An antibody Fv against a death-on-curing family toxin

How does an antibody hold a surface that is greasy in one place and charged in the next? This site sets that problem. Its helices carry acidic side chains and several glutamines, while a nearby loop brings an arginine close to phenylalanine and proline. A binder has to cover the greasy parts without leaving the charged ones unpaired.

The target is a type II toxin-antitoxin system death-on-curing family toxin from a Chloroflexota bacterium, possibly one domain of it.

Target sequence: MTPMRRFPSIETVIQVHADLISQFGGVPGIRDAEALESALLRPWVGDYDGIAAEAAALMEGLFHYRPFYDGNKRTATAIGEIFLQGNGYFIAVDDIFDAFYFFVQ

The binder is an antibody Fv, with heavy chain HC and light chain LC, each numbered sequentially along the sequence shown.

Starting design: VH: EVQLVQSGAEVKKPGESLKISCKGSGYDFTGNEIGWVRQMPGKGLEWMGIIRLSNSDTRYSPSFQGQVTISADKSISTAYLQWSSLKASDTAMYYCARALDLLNAFDFWGQGTLVTVSS VL: DIQMTQSPSSLSASVGDRVTITCRASQSIQRWLNWYQQKPGKAPKLLIYAAKYLRSGVPSRFSGSGSGTDFTLTISSLQPEDFATYYCQQDYTDVLTFGQGTKVEVK

Predicted complex (target, then binder):
């Protein structure tokens, strides 16, 4: 059976990062392309139970692997929101990074 | 350098068929969705439908379900909007637009295809 | 379907004015609202997505806010190039809908 979970493409993540740098400042660009790919693959290749764990793994990878020079936390937050929405999930919090950080600790 | 280039303007008569195209370049075509938006003369934007290029899943606005066909040919990075039988009320500008996967915010737009249907 | 209602339908403003356009959804769409600018004879341009994220290349005088049913687009100091029609659009549901548009005219 083909997985029904939708994950963000690398292009989506790069574009969202560029938008956040443009809006909030910081050094643009990818610091480590392999780290970026690893962060995006993490919820695919890991044994995560459910969308909340997958979102947490995705966001934690984008934050801790530091694929970008700046804006890794903001990017992790935005991509986490987009991932949940794209899969029909809703979280009513102002900062989903802080809400999901605990799940991967 | 993302570009969406649409086929040229069309002048048609009621009852004729039409297939217009939207060719993407400068990005991985299959990593995104392509939407179609109608704008009748002097009017606002109307979402017609969207196709997810990774698996060809297509969704239509209820107003356009059964009225048009949205399709794609991934081998040439092209999406299509098609009518089997045009009506005068189909006279409008038609835009294709790219949405990043998981988002339906349209970040790049084609130049538009003007379709004129008159007797 | 989620109906999107913009206010006002049109407005006149001078260069330097603060302009606020509102968009109301018929039911909660959380933050999943986008804003577009369209100039005559041109394709629309994405300004803001997810209510608050500003697209690269859009001037910082544009900002978006709101959640639930009520959203605003603000231009802090109107410039001559900001004369255009503005549309909101929700992407919360599988059936995408646009507001009817707000035309901003130079007074």
């Amino acid at each position: 059976m083909t997985p029904m979970r939708r994950f963000p493409s690398i292009e989506t993540v790069i574009q969202v990062h560029a938008d956040l740098i443009s809006q909030f400042g910081g050094v643009p660009g990818i610091r480590d392309a392999e780290a970026l790919e690893s962060a995006l693959l993490r919820p695919w290749v890991g044994d995560y139970d459910g969308i909340a764990a997958e979102a947490a793994a995705l966001m934690e990878g984008l934050f801790h692997y530091r694929p970008f020079y700046d804006g890794n936390k903001r990017t992790a937050t935005a991509i986490g929101e987009i991932f949940l929405q794209g899969n029909g999930y809703f979280i009513a919090v102002d900062d989903i990074f802080d809400a999901f950080y605990f799940f991967v600790q | 350098e993302v570009q969406l280039v649409q086929s040229g303007a069309e002048v048609k008569k009621p009852g004729e068929s039409l297939k217009i195209s939207c060719k993407g370049s400068g990005y991985d075509f299959t990593g995104n969705e392509i939407g179609w938006v109608r704008q009748m003369p002097g009017k606002g934007l109307e979402w017609m439908g969207i196709i997810r290029l990774s698996n060809s899943d297509t969704r239509y606005s209820p107003s356009f379900q059964g009225q048009v066909t949205i399709s794609a040919d991934k081998s040439i990075s092209t999406a299509y909007l098609q009518w089997s039988s045009l009506k005068a009320s189909d006279t409008a500008m038609y835009y294709c637009a790219r949405a990043l996967d998981l988002l339906n915010a349209f970040d790049f737009w084609g130049q538009g295809t003007l379709v004129t249907v008159s007797s | 379907d989620i109906q999107m209602t913009q206010s006002p339908s049109s407005l006149s403003a001078s260069v330097g004015d603060r302009v606020t356009i509102t968009c109301r959804a018929s039911q909660s769409i959380q933050r999943w609202l986008n804003w577009y600018q369209q100039k005559p004879g041109k394709a629309p341009k994405l300004l803001i997505y997810a209510a608050k994220y500003l697209r690269s290349g859009v001037p910082s005088r544009f900002s978006g806010s709101g959640s639930g049913t009520d959203f605003t687009l603000t231009i802090s100091s109107l410039q001559p190039e900001d004369f255009a029609t503005y549309y909101c659009q929700q992407d919360y549901t599988d059936v995408l809908t646009f507001g009817q548009g707000t035309k901003v005219e130079v007074k």

The structures and the shifts in binding described here are all calculated by a model; none has been measured.

In the starting model, HC Leu102 and Leu103 cover target Ile82, and HC Asp101 pairs with target Arg6. LC Trp32 lies against target Glu81 and Gln85, while LC Tyr49, Arg55 and Ser56 gather around target Asp19. Each step below replaces two residues in the best design so far.

What do LC Gln30Leu, in CDR-L1, and LC Tyr49Val, in the framework beside CDR-L2, do together?

Prediction: affinity falls by a wide margin, so the starting design remains the best design so far. Gln30 lies against target Phe90, and Tyr49 both contacts Asp19 and hydrogen-bonds to it. The model cannot place the new pair reliably, so no new contacts can be read. Valine has no hydroxyl to offer Asp19, which may contribute, but the step doesn't separate the two replacements.

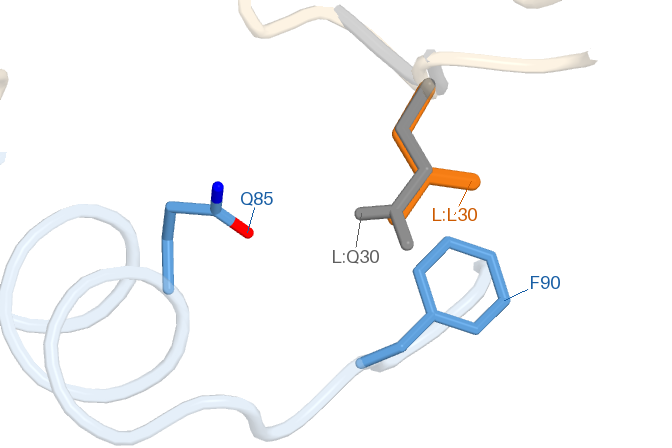
LC Gln30Leu laid onto the earlier design's pose, near target Gln85 and Phe90, with the old side chain gray, the new one orange and the target blue. In every panel, a dashed line is a polar contact in that particular model; a bond that most other predictions lack is treated as absent in the text.

Now the middle of CDR-H3: what follows from HC Leu102Phe with HC Leu103Gln?

Prediction: a large fall in affinity, and neither replacement is kept. Leu102 touches target Arg6, Pro8, Ile82 and Gly86, and Leu103 touches Ile82. The variant has no dependable modelled pose. Placing polar glutamine where leucine met greasy Ile82 is one likely cost, though the bulkier Phe102 may matter too.

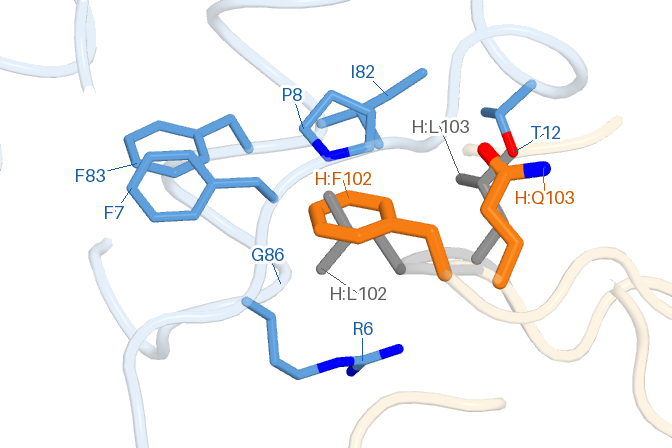
HC Leu102Phe and Leu103Gln, with target Arg6, Pro8, Ile82 and Gly86 among the residues drawn.

How does the interface respond to LC Gln30His in CDR-L1 and LC Arg55Ser in CDR-L2?

Prediction: affinity drops sharply, and the starting design still leads. Arg55 forms a salt bridge with target Asp19 and lies along Gln15; Gln30 touches Phe90. The new arrangement is too uncertain to interpret. Serine carries no charge to pair with Asp19, a plausible part of the loss, but the histidine's share is unknown.

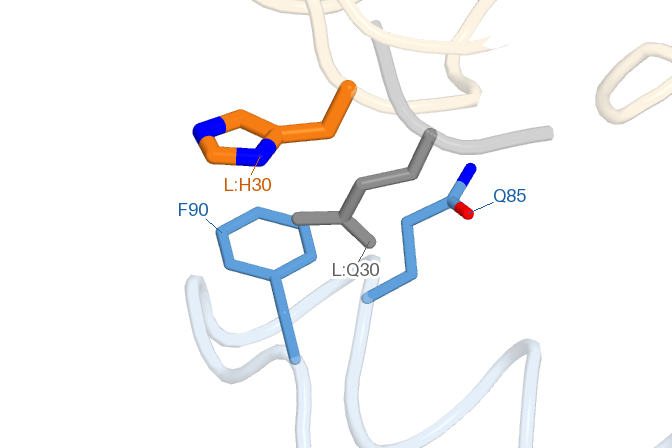
LC Gln30His, with target Gln85 and Phe90.

What if one replacement falls on each chain, HC Leu103Phe in CDR-H3 and LC Tyr92Phe in CDR-L3?

Prediction: much weaker binding, so both are set aside. Leu103 rests on target Ile82, while Tyr92 hydrogen-bonds to Gln85 through its backbone, not its ring. No trustworthy pose emerges for the pair. Phenylalanine is greasy like leucine but larger, so size may be the difficulty at 103; the contacts alone cannot settle it.

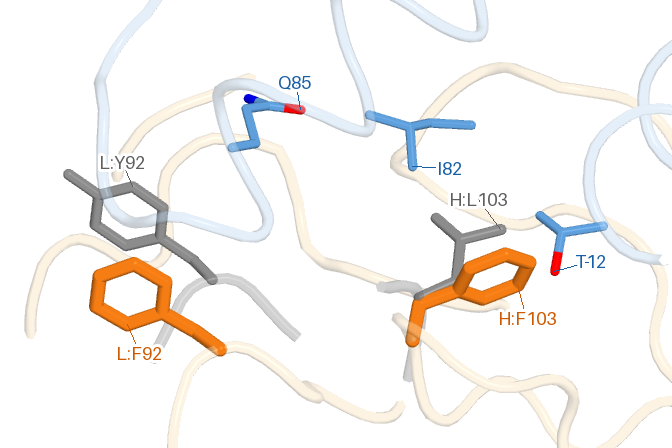
HC Leu103Phe and LC Tyr92Phe, with target Thr12, Ile82 and Gln85.

What happens around CDR-L2 with LC Tyr49Val and LC Ser56Asn?

Prediction: again affinity falls heavily, and the best design so far is unchanged. Both original residues hydrogen-bond to target Asp19, and Ser56 also reaches the backbone of Ala18. The model gives no firm placement for the replacements. Valine cannot supply the tyrosine's hydrogen bond, which may explain part of the fall; the effect of Asn56 stays hidden.

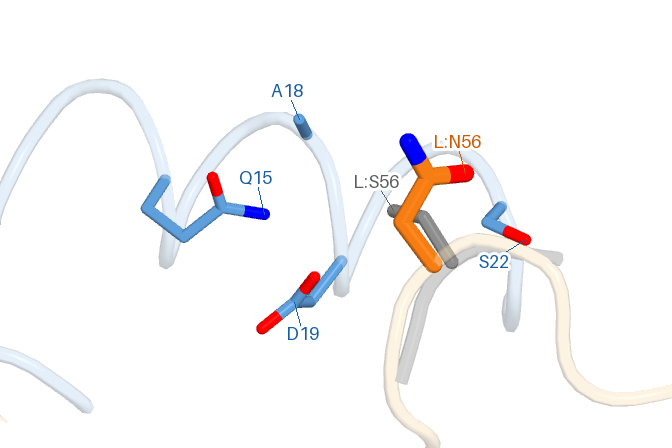
LC Ser56Asn, with target Gln15, Ala18, Asp19 and Ser22.

Consider HC Glu33Gln in CDR-H1 with HC Leu102Phe in CDR-H3. Where does that lead?

Prediction: affinity falls, plainly but less drastically than in the earlier steps, and the pair is dropped. Here the pose is readable. Phe102 touches target Arg6, Phe7, Pro8, Ile82 and Phe83, so it gains greasy neighbors but loses Gly86. Glu33 made only slight contact with Arg6, and Gln33 makes none that lasts. HC Arg52 also loses its contact with Arg6. More aromatic contact evidently doesn't guarantee a better interface.

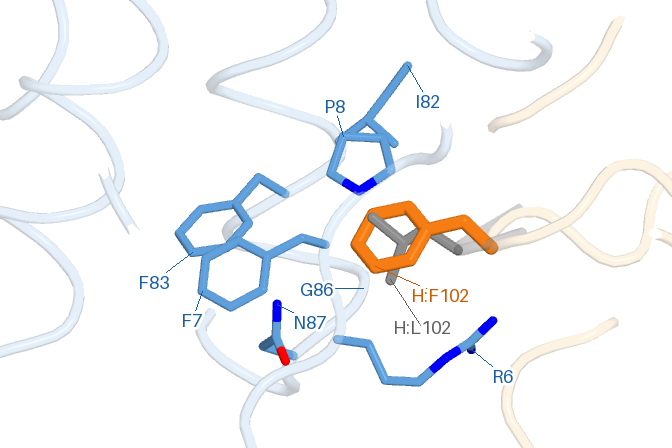
HC Leu102Phe, with target Arg6, Phe7, Pro8, Ile82 and Phe83 among the residues drawn.

Can the light chain take LC Tyr49Leu together with LC Leu54Gly in CDR-L2?

Prediction: affinity falls by a large amount, and the starting design stays in front. Tyr49 hydrogen-bonds to target Asp19; Leu54 lies on Gln23 and bonds to it through its backbone. The resulting pose is not reliable. Leucine loses the tyrosine's polar group and glycine has no side chain to cover Gln23, so either change could hurt.

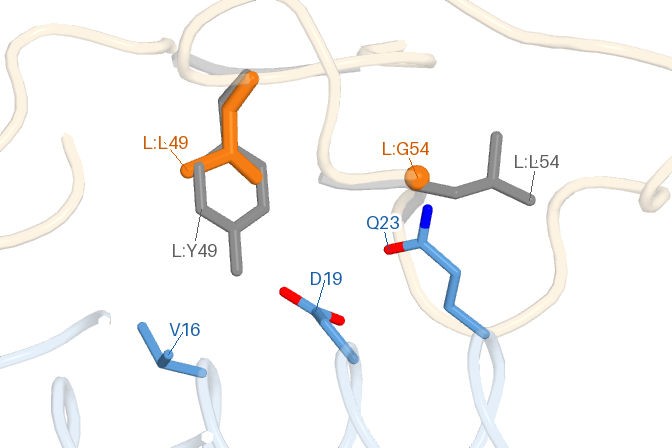
LC Tyr49Leu and Leu54Gly laid onto the earlier design's pose, with target Val16, Asp19 and Gln23.

What becomes of CDR-H3 with HC Asp101Thr and HC Leu102Ile?

Prediction: a severe loss of affinity, with nothing carried forward. Asp101 forms a salt bridge with target Arg6, beside the broad greasy contact of Leu102. Contacts in the variant cannot be assigned with confidence. Threonine is uncharged and cannot replace the salt bridge, a likely contributor, while the part played by isoleucine is unresolved.

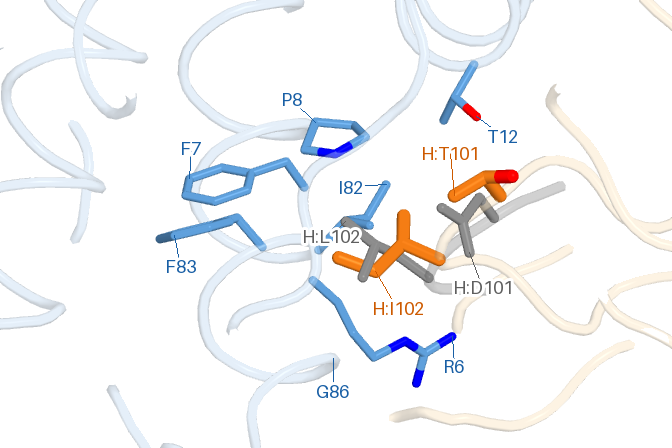
HC Asp101Thr and Leu102Ile, with target Arg6, Pro8, Ile82 and Gly86 among the residues drawn.

What do LC Trp32Phe, in CDR-L1, and LC Arg55Glu, in CDR-L2, bring?

Prediction: predicted affinity falls steeply, and the best design so far holds its place. Trp32 covers target Glu81 and Gln85 and hydrogen-bonds to Gln85; Arg55 pairs with Asp19. The model offers no settled pose. Glutamate would put a negative charge where arginine met negative Asp19, so repulsion is a reasonable suspicion, and phenylalanine lacks tryptophan's polar ring nitrogen.

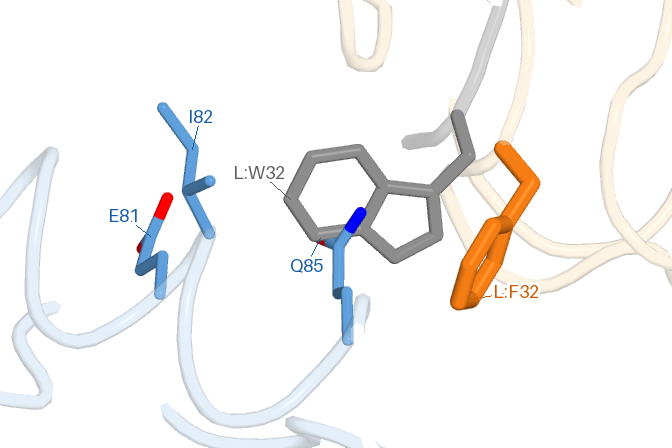
LC Trp32Phe, with target Glu81, Ile82 and Gln85.

Staying in CDR-L2, what do LC Tyr53Trp and LC Ser56Gln do?

Prediction: affinity rises, and both replacements are carried forward. Tyr53 touched target Leu20 and Ala78 and hydrogen-bonded to Glu81. Trp53 gives up that bond but keeps both greasy contacts and adds Ile82. Gln56 loses the serine's side-chain bonds, keeps the backbone bond to Asp19, and lies against Asp19 and Ser22. The larger side chains may repay the lost bonds through wider contact, though the gain belongs to the pair.

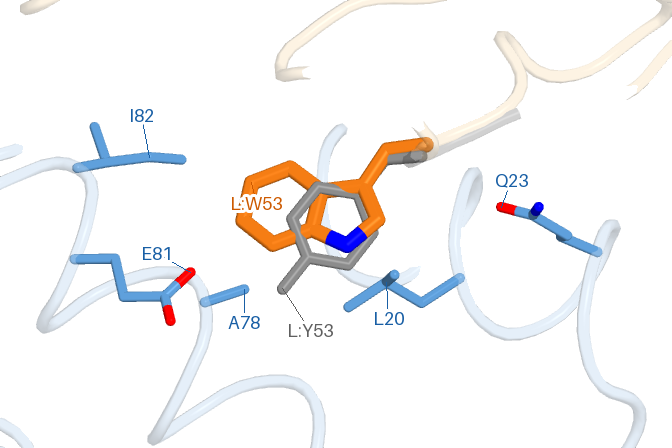
LC Tyr53Trp, with target Leu20, Ala78, Glu81 and Ile82 among the residues drawn.

With those two in place, how do HC Leu102Ile and LC Tyr49Pro fare?

Prediction: a large fall, so the newly improved design stands. Leu102 spans target Arg6, Pro8, Ile82 and Gly86, and Tyr49 serves Asp19. The variant's pose is too doubtful to read. Proline has neither an aromatic ring nor a hydroxyl, which may cost the Asp19 contact; whether Ile102 does harm by itself remains open.

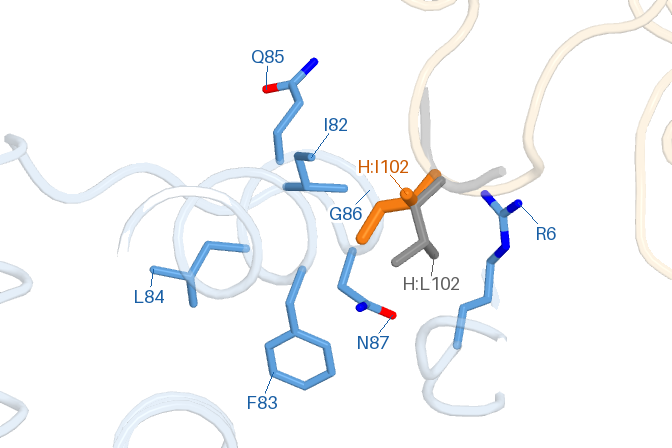
HC Leu102Ile laid onto the earlier design's pose, with target Arg6, Ile82 and Gly86 among the residues drawn.

Does a positive charge suit the framework position? The step is LC Tyr49Lys with LC Lys52Asn in CDR-L2.

Prediction: affinity falls far, and the pair is rejected. Tyr49 contacts and hydrogen-bonds to target Asp19, while Lys52 bonds to Gln23 through its backbone. No confident arrangement replaces them. Lysine's charge is opposite to that of Asp19, but it lacks the tyrosine's aromatic surface, so charge alone may not be enough here. Asn52 is not tested separately.

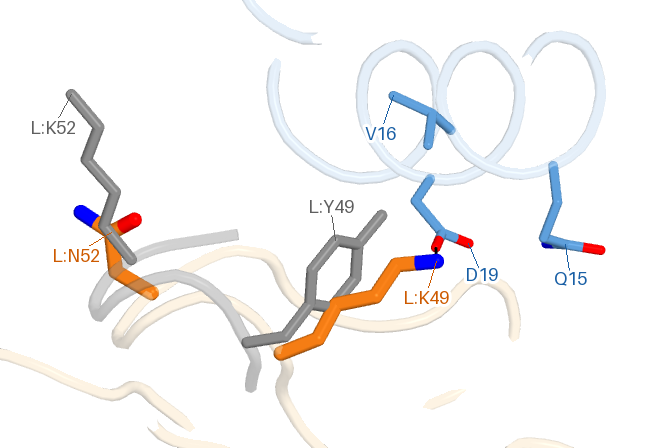
LC Tyr49Lys and Lys52Asn, with target Gln15, Val16 and Asp19.

What about two polar replacements, LC Leu54Asn in CDR-L2 and LC Tyr92His in CDR-L3?

Prediction: affinity rises, and the pair joins the best design so far. Leu54 already touched target Gln23 and bonded to it through its backbone; Asn54 keeps both and adds a side-chain hydrogen bond. His92 likewise keeps the backbone bond to Gln85 and adds one from its side chain. Polar side chains facing glutamines are a sensible explanation, with credit shared between them.

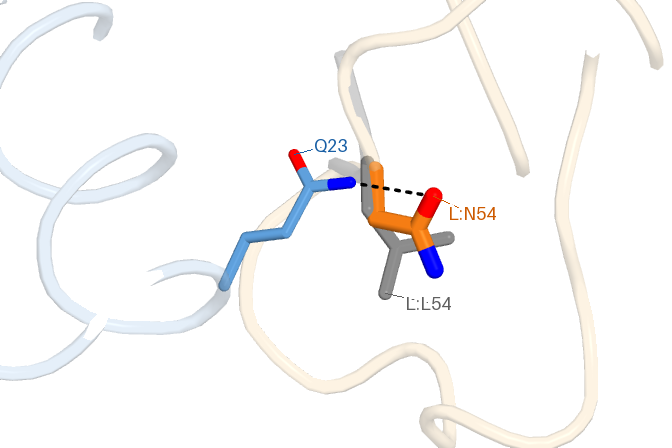
LC Leu54Asn, with target Gln23.

What follows from LC Trp32Thr in CDR-L1 and LC Arg55His in CDR-L2?

Prediction: affinity falls strongly, and the best design so far is retained. Trp32 had covered target Glu81, Ile82 and Gln85; Thr32 only grazes Gln85. His55 has slight contact with Gln15 and Asp19 where arginine held a salt bridge. LC Lys52 gains a salt bridge with Glu81, but LC Arg31 loses its own. Threonine's small size probably accounts for some of the lost cover.

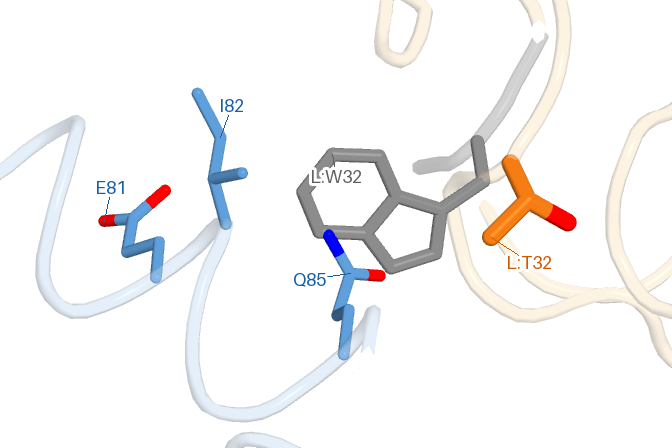
LC Trp32Thr, with target Glu81, Ile82 and Gln85.

And HC Leu102Arg in CDR-H3 with LC Asp91Tyr in CDR-L3?

Prediction: affinity falls, a plain loss rather than a large one, and neither replacement stays. Arg102 still touches target Arg6, Pro8 and Gly86 and hydrogen-bonds to Arg6's backbone, but it loses Phe7 and Ile82. It also sets like charge near Arg6, whose salt bridges with HC Glu33 and Asp101 disappear. Repulsion is a likely factor. Tyr91 preserves the backbone bond to Gln85.

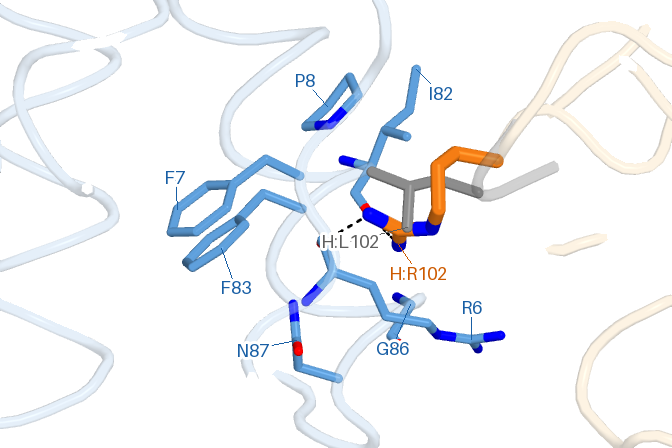
HC Leu102Arg, with target Arg6, Phe7, Pro8, Ile82 and Gly86 among the residues drawn.

What do HC Glu33Ser, in CDR-H1, and HC Leu100Met, in CDR-H3, change?

Prediction: affinity rises, and both are carried forward. This is puzzling on paper: Ser33 loses the salt bridge that Glu33 had with target Arg6, and Met100 swaps contact with Thr12 and Gln15 for a light touch on Val16. Meanwhile HC Asp101 gains contact with Thr12 and a hydrogen bond to the backbone of Ser9, and LC Gln56 now bonds to Gln15. The contacts don't clearly explain the gain.

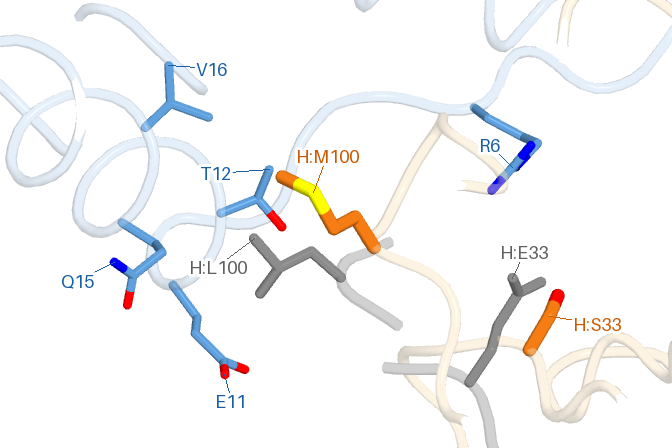
HC Glu33Ser and Leu100Met, with target Arg6, Thr12, Gln15 and Val16 among the residues drawn.

Would a greasy but non-aromatic residue serve in CDR-L1? Take LC Trp32Leu with LC Arg55Gln in CDR-L2.

Prediction: affinity falls markedly, and the pair is left out. Leu32 keeps contact with target Gln85 but loses Glu81, Ile82 and the hydrogen bond. Gln55 scarcely meets Asp19, and the salt bridge is gone. New salt bridges from LC Arg31 to Asp94 and LC Lys52 to Glu81 don't rescue the prediction. Leucine's smaller, nonpolar side chain and glutamine's missing charge both fit the loss.

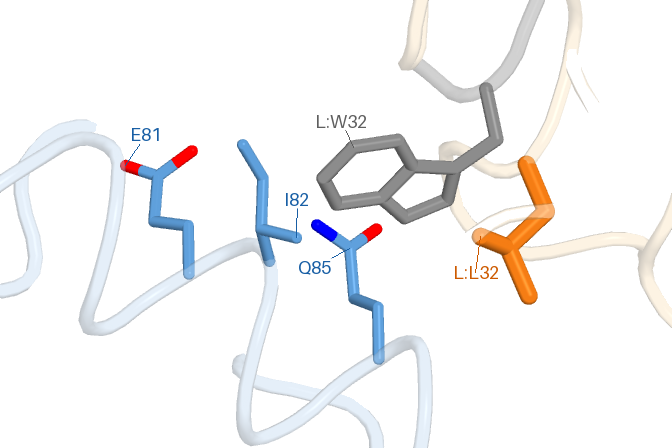
LC Trp32Leu, with target Glu81, Ile82 and Gln85.

The overall best design carries HC Glu33Ser and Leu100Met with LC Tyr53Trp, Leu54Asn, Ser56Gln and Tyr92His. Its predicted affinity is far above that of the starting design.

Final design: VH: EVQLVQSGAEVKKPGESLKISCKGSGYDFTGNSIGWVRQMPGKGLEWMGIIRLSNSDTRYSPSFQGQVTISADKSISTAYLQWSSLKASDTAMYYCARAMDLLNAFDFWGQGTLVTVSS VL: DIQMTQSPSSLSASVGDRVTITCRASQSIQRWLNWYQQKPGKAPKLLIYAAKWNRQGVPSRFSGSGSGTDFTLTISSLQPEDFATYYCQQDHTDVLTFGQGTKVEVK

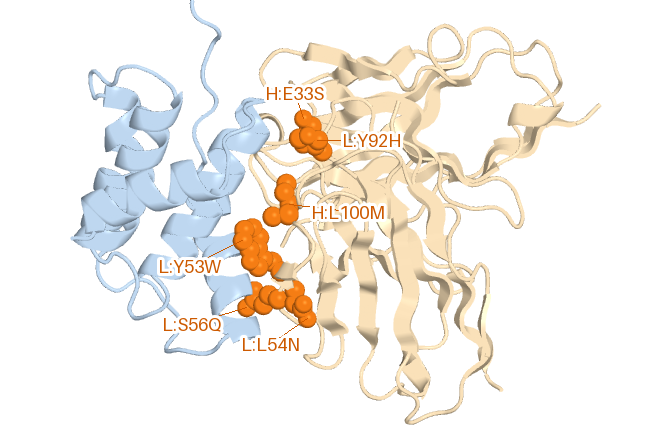
The whole final complex, target pale blue and binder pale orange, with the side chains that differ from the start as orange spheres.

What, then, does this target want from a binder? The predictions favor a greasy CDR-H3 centre, with HC Leu102 and Leu103 over target Ile82, and an acidic HC Asp101 facing Arg6. At 102, phenylalanine, isoleucine and arginine all appear only in losing pairs; a second positive charge near Arg6 looks especially unwise. On the light chain they favor keeping Trp32 over Glu81, Ile82 and Gln85, and keeping Tyr49 and Arg55 at Asp19. Every replacement tried at those three positions comes with a large predicted loss, but always alongside another change, so the individual costs are uncertain.

Improvement is predicted around that core: a broad aromatic at LC 53 for Leu20, Ala78 and Ile82, a longer polar side chain at LC 56 near Asp19 and Ser22, and hydrogen-bonding side chains at LC 54 and 92 for Gln23 and Gln85. HC 33 seems not to need its acid, at least when Leu100Met comes with it. The predictions advise against removing charge opposite Asp19 or Arg6, shrinking Trp32, or assuming that a larger greasy residue always fits better.